Interviewer: The starting design is an 85-residue minibinder against the HTH araC/xylS-type domain-containing protein from an unclassified Mesorhizobium.

The target sequence is: MSAIIVSRLLALTPRSVLRRRVERARILLRQGDLNTSEVAELTGFAHQSHLAHWMRREIGQTPRDLRRAQPPK

The starting binder is: NLDNLSDDELQDEIDRLADKAYDVKEAIQDNFDIENAPESILIALAKTTKEINQSAKTVSKKKFIKILEEKIKSFQEIYEKLKAL

Structure prediction before any mutation:
Amino acid sequence: MSAIIVSRLLALTPRSVLRRRVERARILLRQGDLNTSEVAELTGFAHQSHLAHWMRREIGQTPRDLRRAQPPK
Amino acid sequence: NLDNLSDDELQDEIDRLADKAYDVKEAIQDNFDIENAPESILIALAKTTKEINQSAKTVSKKKFIKILEEKIKSFQEIYEKLKAL
Repeated sequence: MSAIIVSRLLALTPRSVLRRRVERARILLRQGDLNTSEVAELTGFAHQSHLAHWMRREIGQTPRDLRRAQPPK
Repeated sequence: NLDNLSDDELQDEIDRLADKAYDVKEAIQDNFDIENAPESILIALAKTTKEINQSAKTVSKKKFIKILEEKIKSFQEIYEKLKAL
């Protein structure tokens, strides 16, 4: 079975792409205009817990951590 | 008992369980030559992943917690099948 078919079947995403998605997500969350589910959708994650997983692994912070750091609007 | 948890507490539990599920999935990918695994195992891995991702968008948080617990077991079973090969 070819690597392309396996990658498509399993929805594999290269680590470098995940890192870029995490950094984009971090920027959007710090702006405070979008909720975590919206940010996950816009940055290519399947859902907010998928984003939270990769954000924790890549930068040591979760979306909840970033929301708590923001002043109320 | 999930009935007593706030929305934030439910989301924390979801994040914890999803983290575990993805950790097991990623361990499968890191520890085995999945490109050469039996097709039935690859299909099961893909189906389990899809069910998590679909359920996240369609079911209540309480139901999603139950699905995640079930799918963690599914990934663990796949891991054990691959290990036995």

How does it sit?

Designer: Every structure and outcome here is a computed prediction, with nothing measured. The binder's first helix lays acidic side chains along a basic stretch of the target: D12, D19, D23 and E26 form salt bridges with the target's R64, R56 and R57, while binder Y22 rests among target histidines. A loop and the second helix cover the target's largely nonpolar M1, A3, V6, L9 and L10, and that helix goes on to meet target H47. Each variant is made from the best design so far, the template, and compared with it.

Interviewer: Is binding worse or better with D8→I?

Designer: Far worse, by prediction. Binder D8, in the first helix, only grazes target R64, yet with isoleucine there is no reliable bound pose. Even a loosely placed negative charge may help near that arginine, and a hydrocarbon side chain cannot supply one.

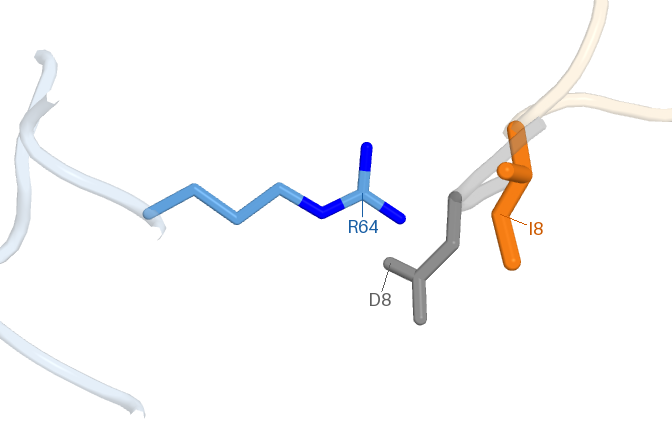
D8→I beside target R64, with the old side chain gray, the new one orange and the target blue. The close-ups each come from a single predicted structure, whose polar contacts are dashed; the text follows the consensus of the predictions, so the two can differ.

Interviewer: What would you anticipate from D19→W?

Designer: A large predicted decline. In the middle of the first helix, D19 hydrogen-bonds to target H53 and lies against R56, forming a salt bridge. The variant has no dependable placement, perhaps because tryptophan removes the charge and puts a bulky ring in a polar site.

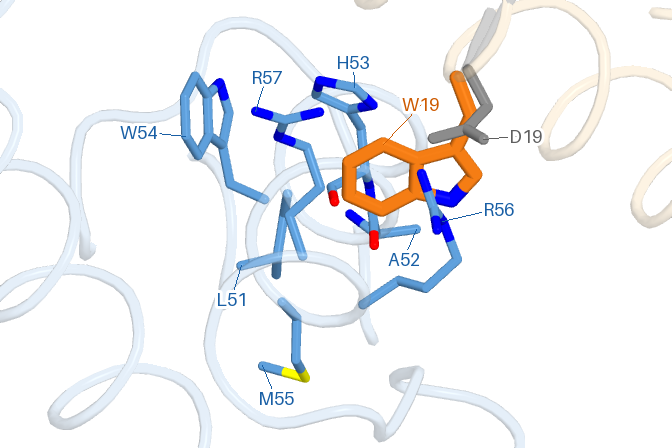
D19→W laid onto the template's pose, with target residues including H53, R56 and R57.

Interviewer: Is D15→E/E26→Q bad news for binding?

Designer: Yes, the prediction is very bad news. On the first helix, D15 hydrogen-bonds to target S49, while E26 hydrogen-bonds to H53, rests on H53 and W54, and pairs with R57. One swap lengthens an acid and the other neutralizes one. Together they leave the pose uncertain, and I cannot divide the blame.

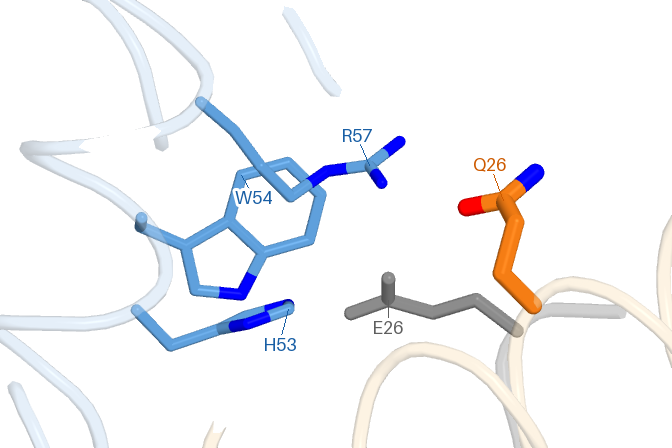
E26→Q laid onto the template's pose, near target H53, W54 and R57.

Interviewer: Is binding diminished in the L42→F variant?

Designer: Yes, it is predicted to be greatly diminished. L42, on the second helix, sits against target M1, and phenylalanine gives no convincing complex. Both side chains are nonpolar, so the trouble may be the size and flat shape of the ring.

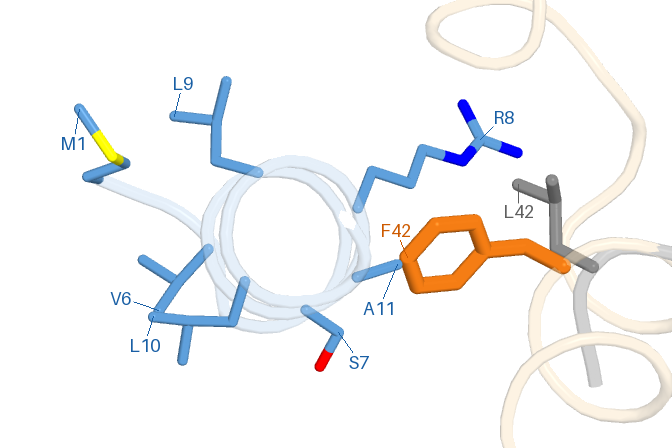
L42→F with target residues including M1, V6, L9 and L10.

Interviewer: Is D8→E/T49→L likely to make the binder stickier?

Designer: Yes, it is expected to be much stickier. Glutamate is one carbon longer than aspartate, and E8 makes a salt bridge with target R64, which D8 hardly reaches. On the second helix, T49 has no stable target contact, whereas L49 brushes target L10. The salt bridge is a tempting explanation, but neither swap appears alone, so the credit belongs to the pair. Both enter the template.

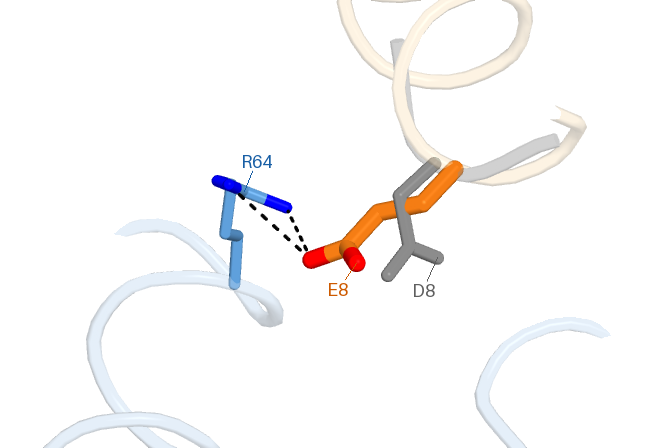
D8→E beside target R64.

Interviewer: Does A56→D damage the interface?

Designer: Yes, predicted binding suffers badly. The small methyl group of A56, on the second helix, lies against target H47. With aspartate, the binder cannot be placed reliably. That spot may lack room for a larger group that also needs water or polar partners.

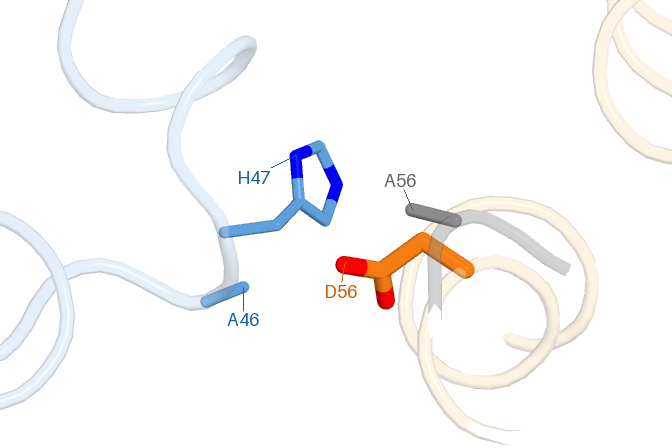
A56→D beside target A46 and H47.

Interviewer: Is binding worse or better with Y22→I?

Designer: Much worse in the model. From the first helix, Y22 contacts target H47, H50 and H53 and hydrogen-bonds to H47. Isoleucine has neither the broad ring nor the hydroxyl, which plausibly explains why no clear pose emerges.

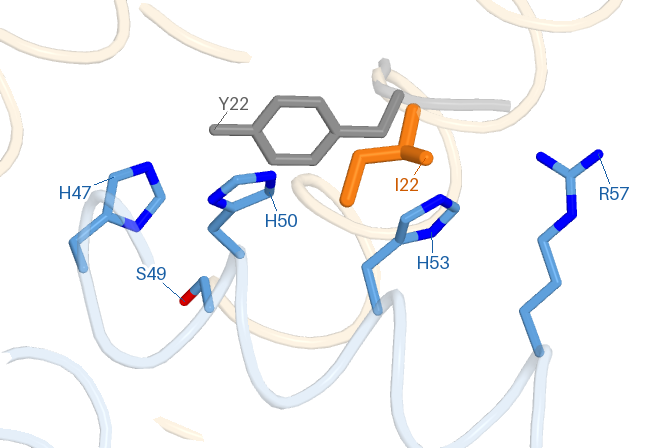
Y22→I laid onto the template's pose, with target residues including H47, H50 and H53.

Interviewer: What outcome would you anticipate for L42→Y?

Designer: A steep decline in computed binding. Leucine's contact with target M1 gives way to an uncertain complex, as it does with phenylalanine. Adding a hydroxyl does not rescue the ring, which supports the idea that aromatic bulk fits poorly here.

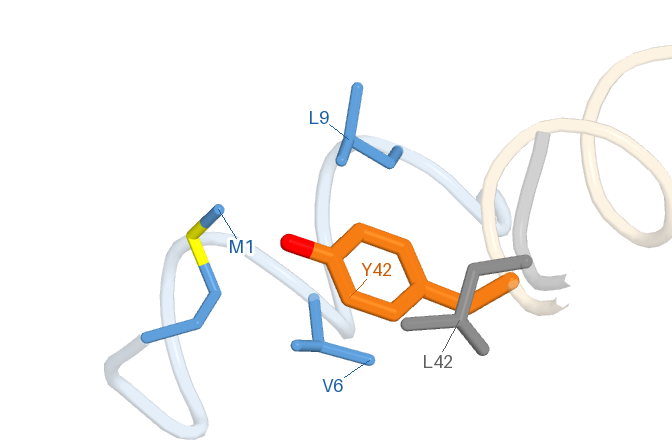
L42→Y near target M1, V6 and L9.

Interviewer: Is D23→N/A46→E bad news?

Designer: Yes, predicted binding falls sharply. In this template, D23 on the first helix pairs with target R56, and A46 on the second touches target L9. The variant, which has no trustworthy pose, takes a charge away from an arginine and puts one beside a leucine. Either could be costly.

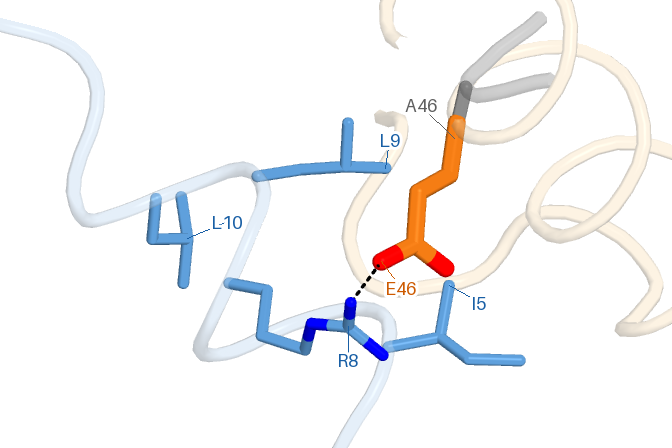
A46→E near target I5, R8, L9 and L10.

Interviewer: With E8 and L49 now in the template, is binding diminished by L42→F?

Designer: Yes, heavily diminished again in the prediction. Leucine still meets target M1, and phenylalanine still leaves the placement unresolved. The improved template apparently cannot compensate for a ring at this position.

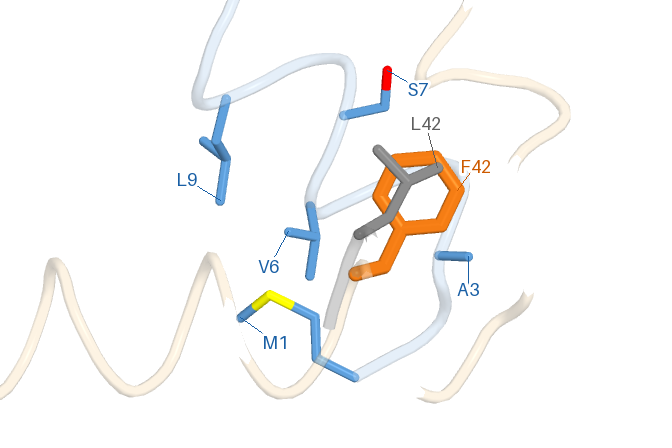
L42→F with target residues including M1, A3, V6 and L9.

Interviewer: Is D15→Q likely to make the binder stickier?

Designer: No, it is expected to be far less sticky. D15 hydrogen-bonds to target S49. Glutamine can make hydrogen bonds too, yet it yields no reliable complex. Both replacements seen here are longer than aspartate, so reach may matter, although glutamate comes with a second swap and glutamine also drops the charge.

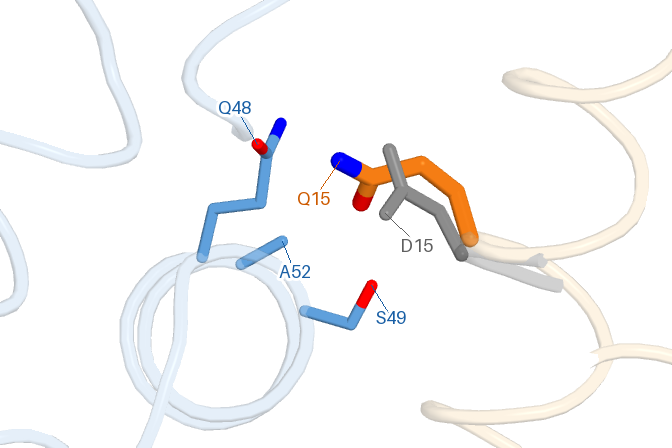
D15→Q laid onto the template's pose, near target Q48, S49 and A52.

Interviewer: Does D23→N on its own damage the interface?

Designer: Yes, modelled binding suffers severely. Asparagine is close to aspartate in size but cannot form its salt bridge with target R56, and the pose becomes uncertain. That points to charge as the useful property. Since this swap is so harmful alone, the earlier pair says little about A46→E.

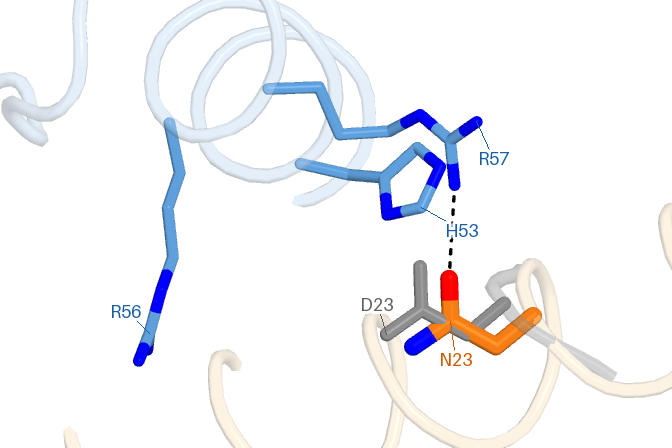
D23→N near target H53, R56 and R57.

Interviewer: Is binding worse or better with N53→D?

Designer: Better, by prediction. On the second helix, N53 rests against target A46 and H47 and hydrogen-bonds to H47. D53 does the same, so the contacts alone do not explain the gain. A carboxylate might accept a stronger hydrogen bond, or suit the target's positive charge. D53 joins the template.

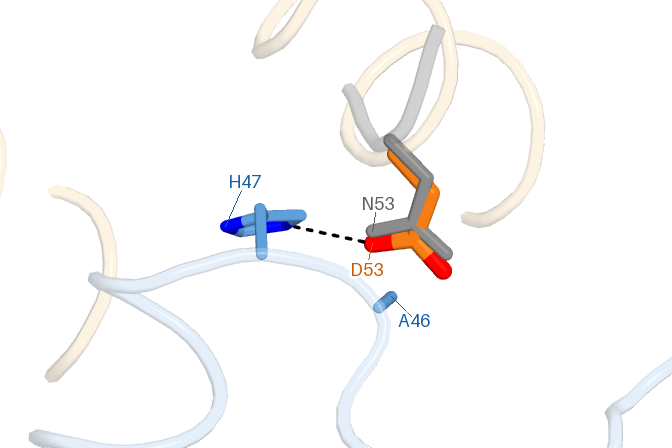
N53→D beside target A46 and H47.

Interviewer: What would you anticipate from E35→L?

Designer: A decline in predicted binding. In the template's loop, E35 touches target A3, and leucine reaches both A3 and V6. However, binder I34 loses V6, and binder L42 trades M1 for V6. The added nonpolar contact seems to come at its neighbours' expense.

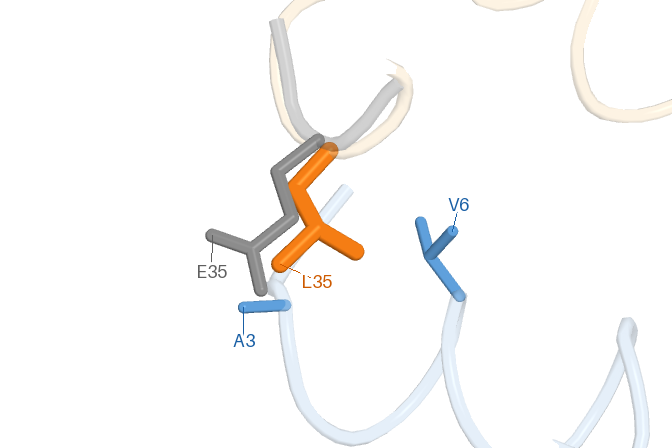
E35→L beside target A3 and V6.

Interviewer: Is Q29→S bad news for binding?

Designer: Yes, binding is predicted to weaken. Q29, on the first helix, only skims target L12, and the shorter serine holds no lasting contact. Nearby, binder E26 loses its hydrogen bond and packing with target H53, and its salt bridge with R57 becomes a simple contact. Glutamine may therefore help keep E26 in position.

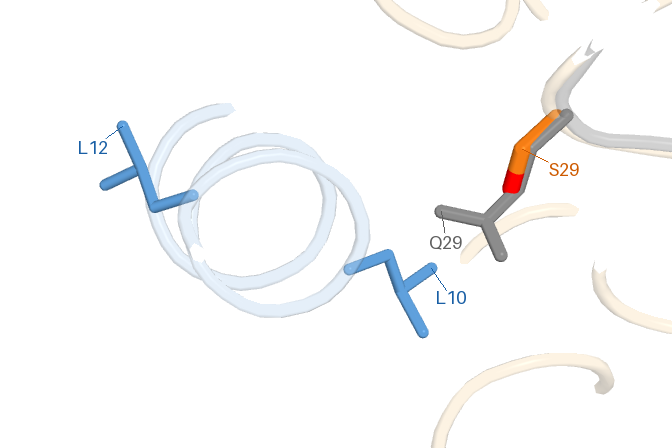
Q29→S near target L10 and L12.

Interviewer: Is binding diminished in the L45→R variant?

Designer: Yes, greatly diminished in the model. L45, on the second helix, lies against target L10, while arginine only glances off L9 and L12. The binder shifts, and its D12, I34 and E35 lose their packing against target R64, V6 and A3, respectively. A long, positive side chain probably suits this leucine patch poorly.

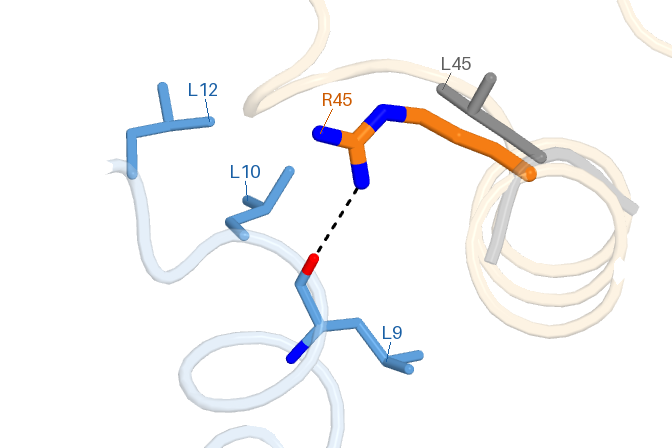
L45→R near target L9, L10 and L12.

Interviewer: Is I34→M likely to make the binder stickier?

Designer: Yes, it is predicted to be stickier. Both side chains reach from the loop to target V6. With methionine, binder E35 gains a contact with target S2, while binder L49 loses its touch on L10. A flexible, unbranched chain may let the loop settle better, though these small changes do not establish the cause. M34 is kept.

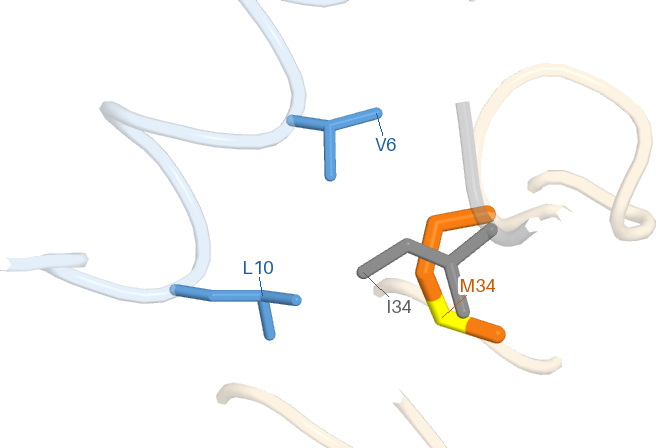
I34→M near target V6 and L10.

Interviewer: Which design comes out best overall?

Designer: The one carrying D8→E/I34→M/T49→L/N53→D. It is predicted to bind far better than the start, and its interface is modelled with confidence.

Its sequence is: NLDNLSDEELQDEIDRLADKAYDVKEAIQDNFDMENAPESILIALAKTLKEIDQSAKTVSKKKFIKILEEKIKSFQEIYEKLKAL

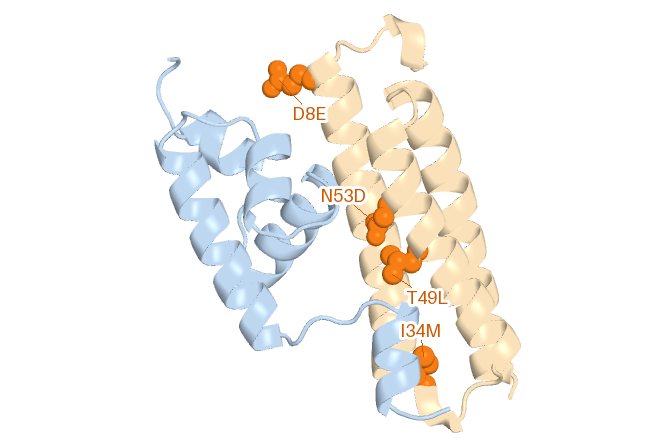
The final complex, with the target pale blue, the binder pale orange and the side chains that differ from the start as orange spheres.

Interviewer: What does this target want from a binder?

Designer: The predictions favor acids along the binder's first helix: E8 and D12 for target R64, and D19, D23 and E26 for R56 and R57. Binder Q11 and the short D15 supply hydrogen bonds to target S49, and Q29 seems to support E26. Around the target's histidines, the preference is for the ring and hydroxyl of Y22, an aspartate at 53 and a small alanine at 56.

For the target's nonpolar first residues, the predictions favor nonpolar side chains without rings: binder M34 on V6, L42 on M1, L45 on L10 and A46 on L9. L49 is carried along, with its own contribution unknown. They argue against removing the first helix's interface charges, replacing Y22 with isoleucine, or putting an aromatic ring at 42, arginine at 45 or aspartate at 56. As leucine at 35 suggests, an added contact may not pay if it displaces the contacts around it.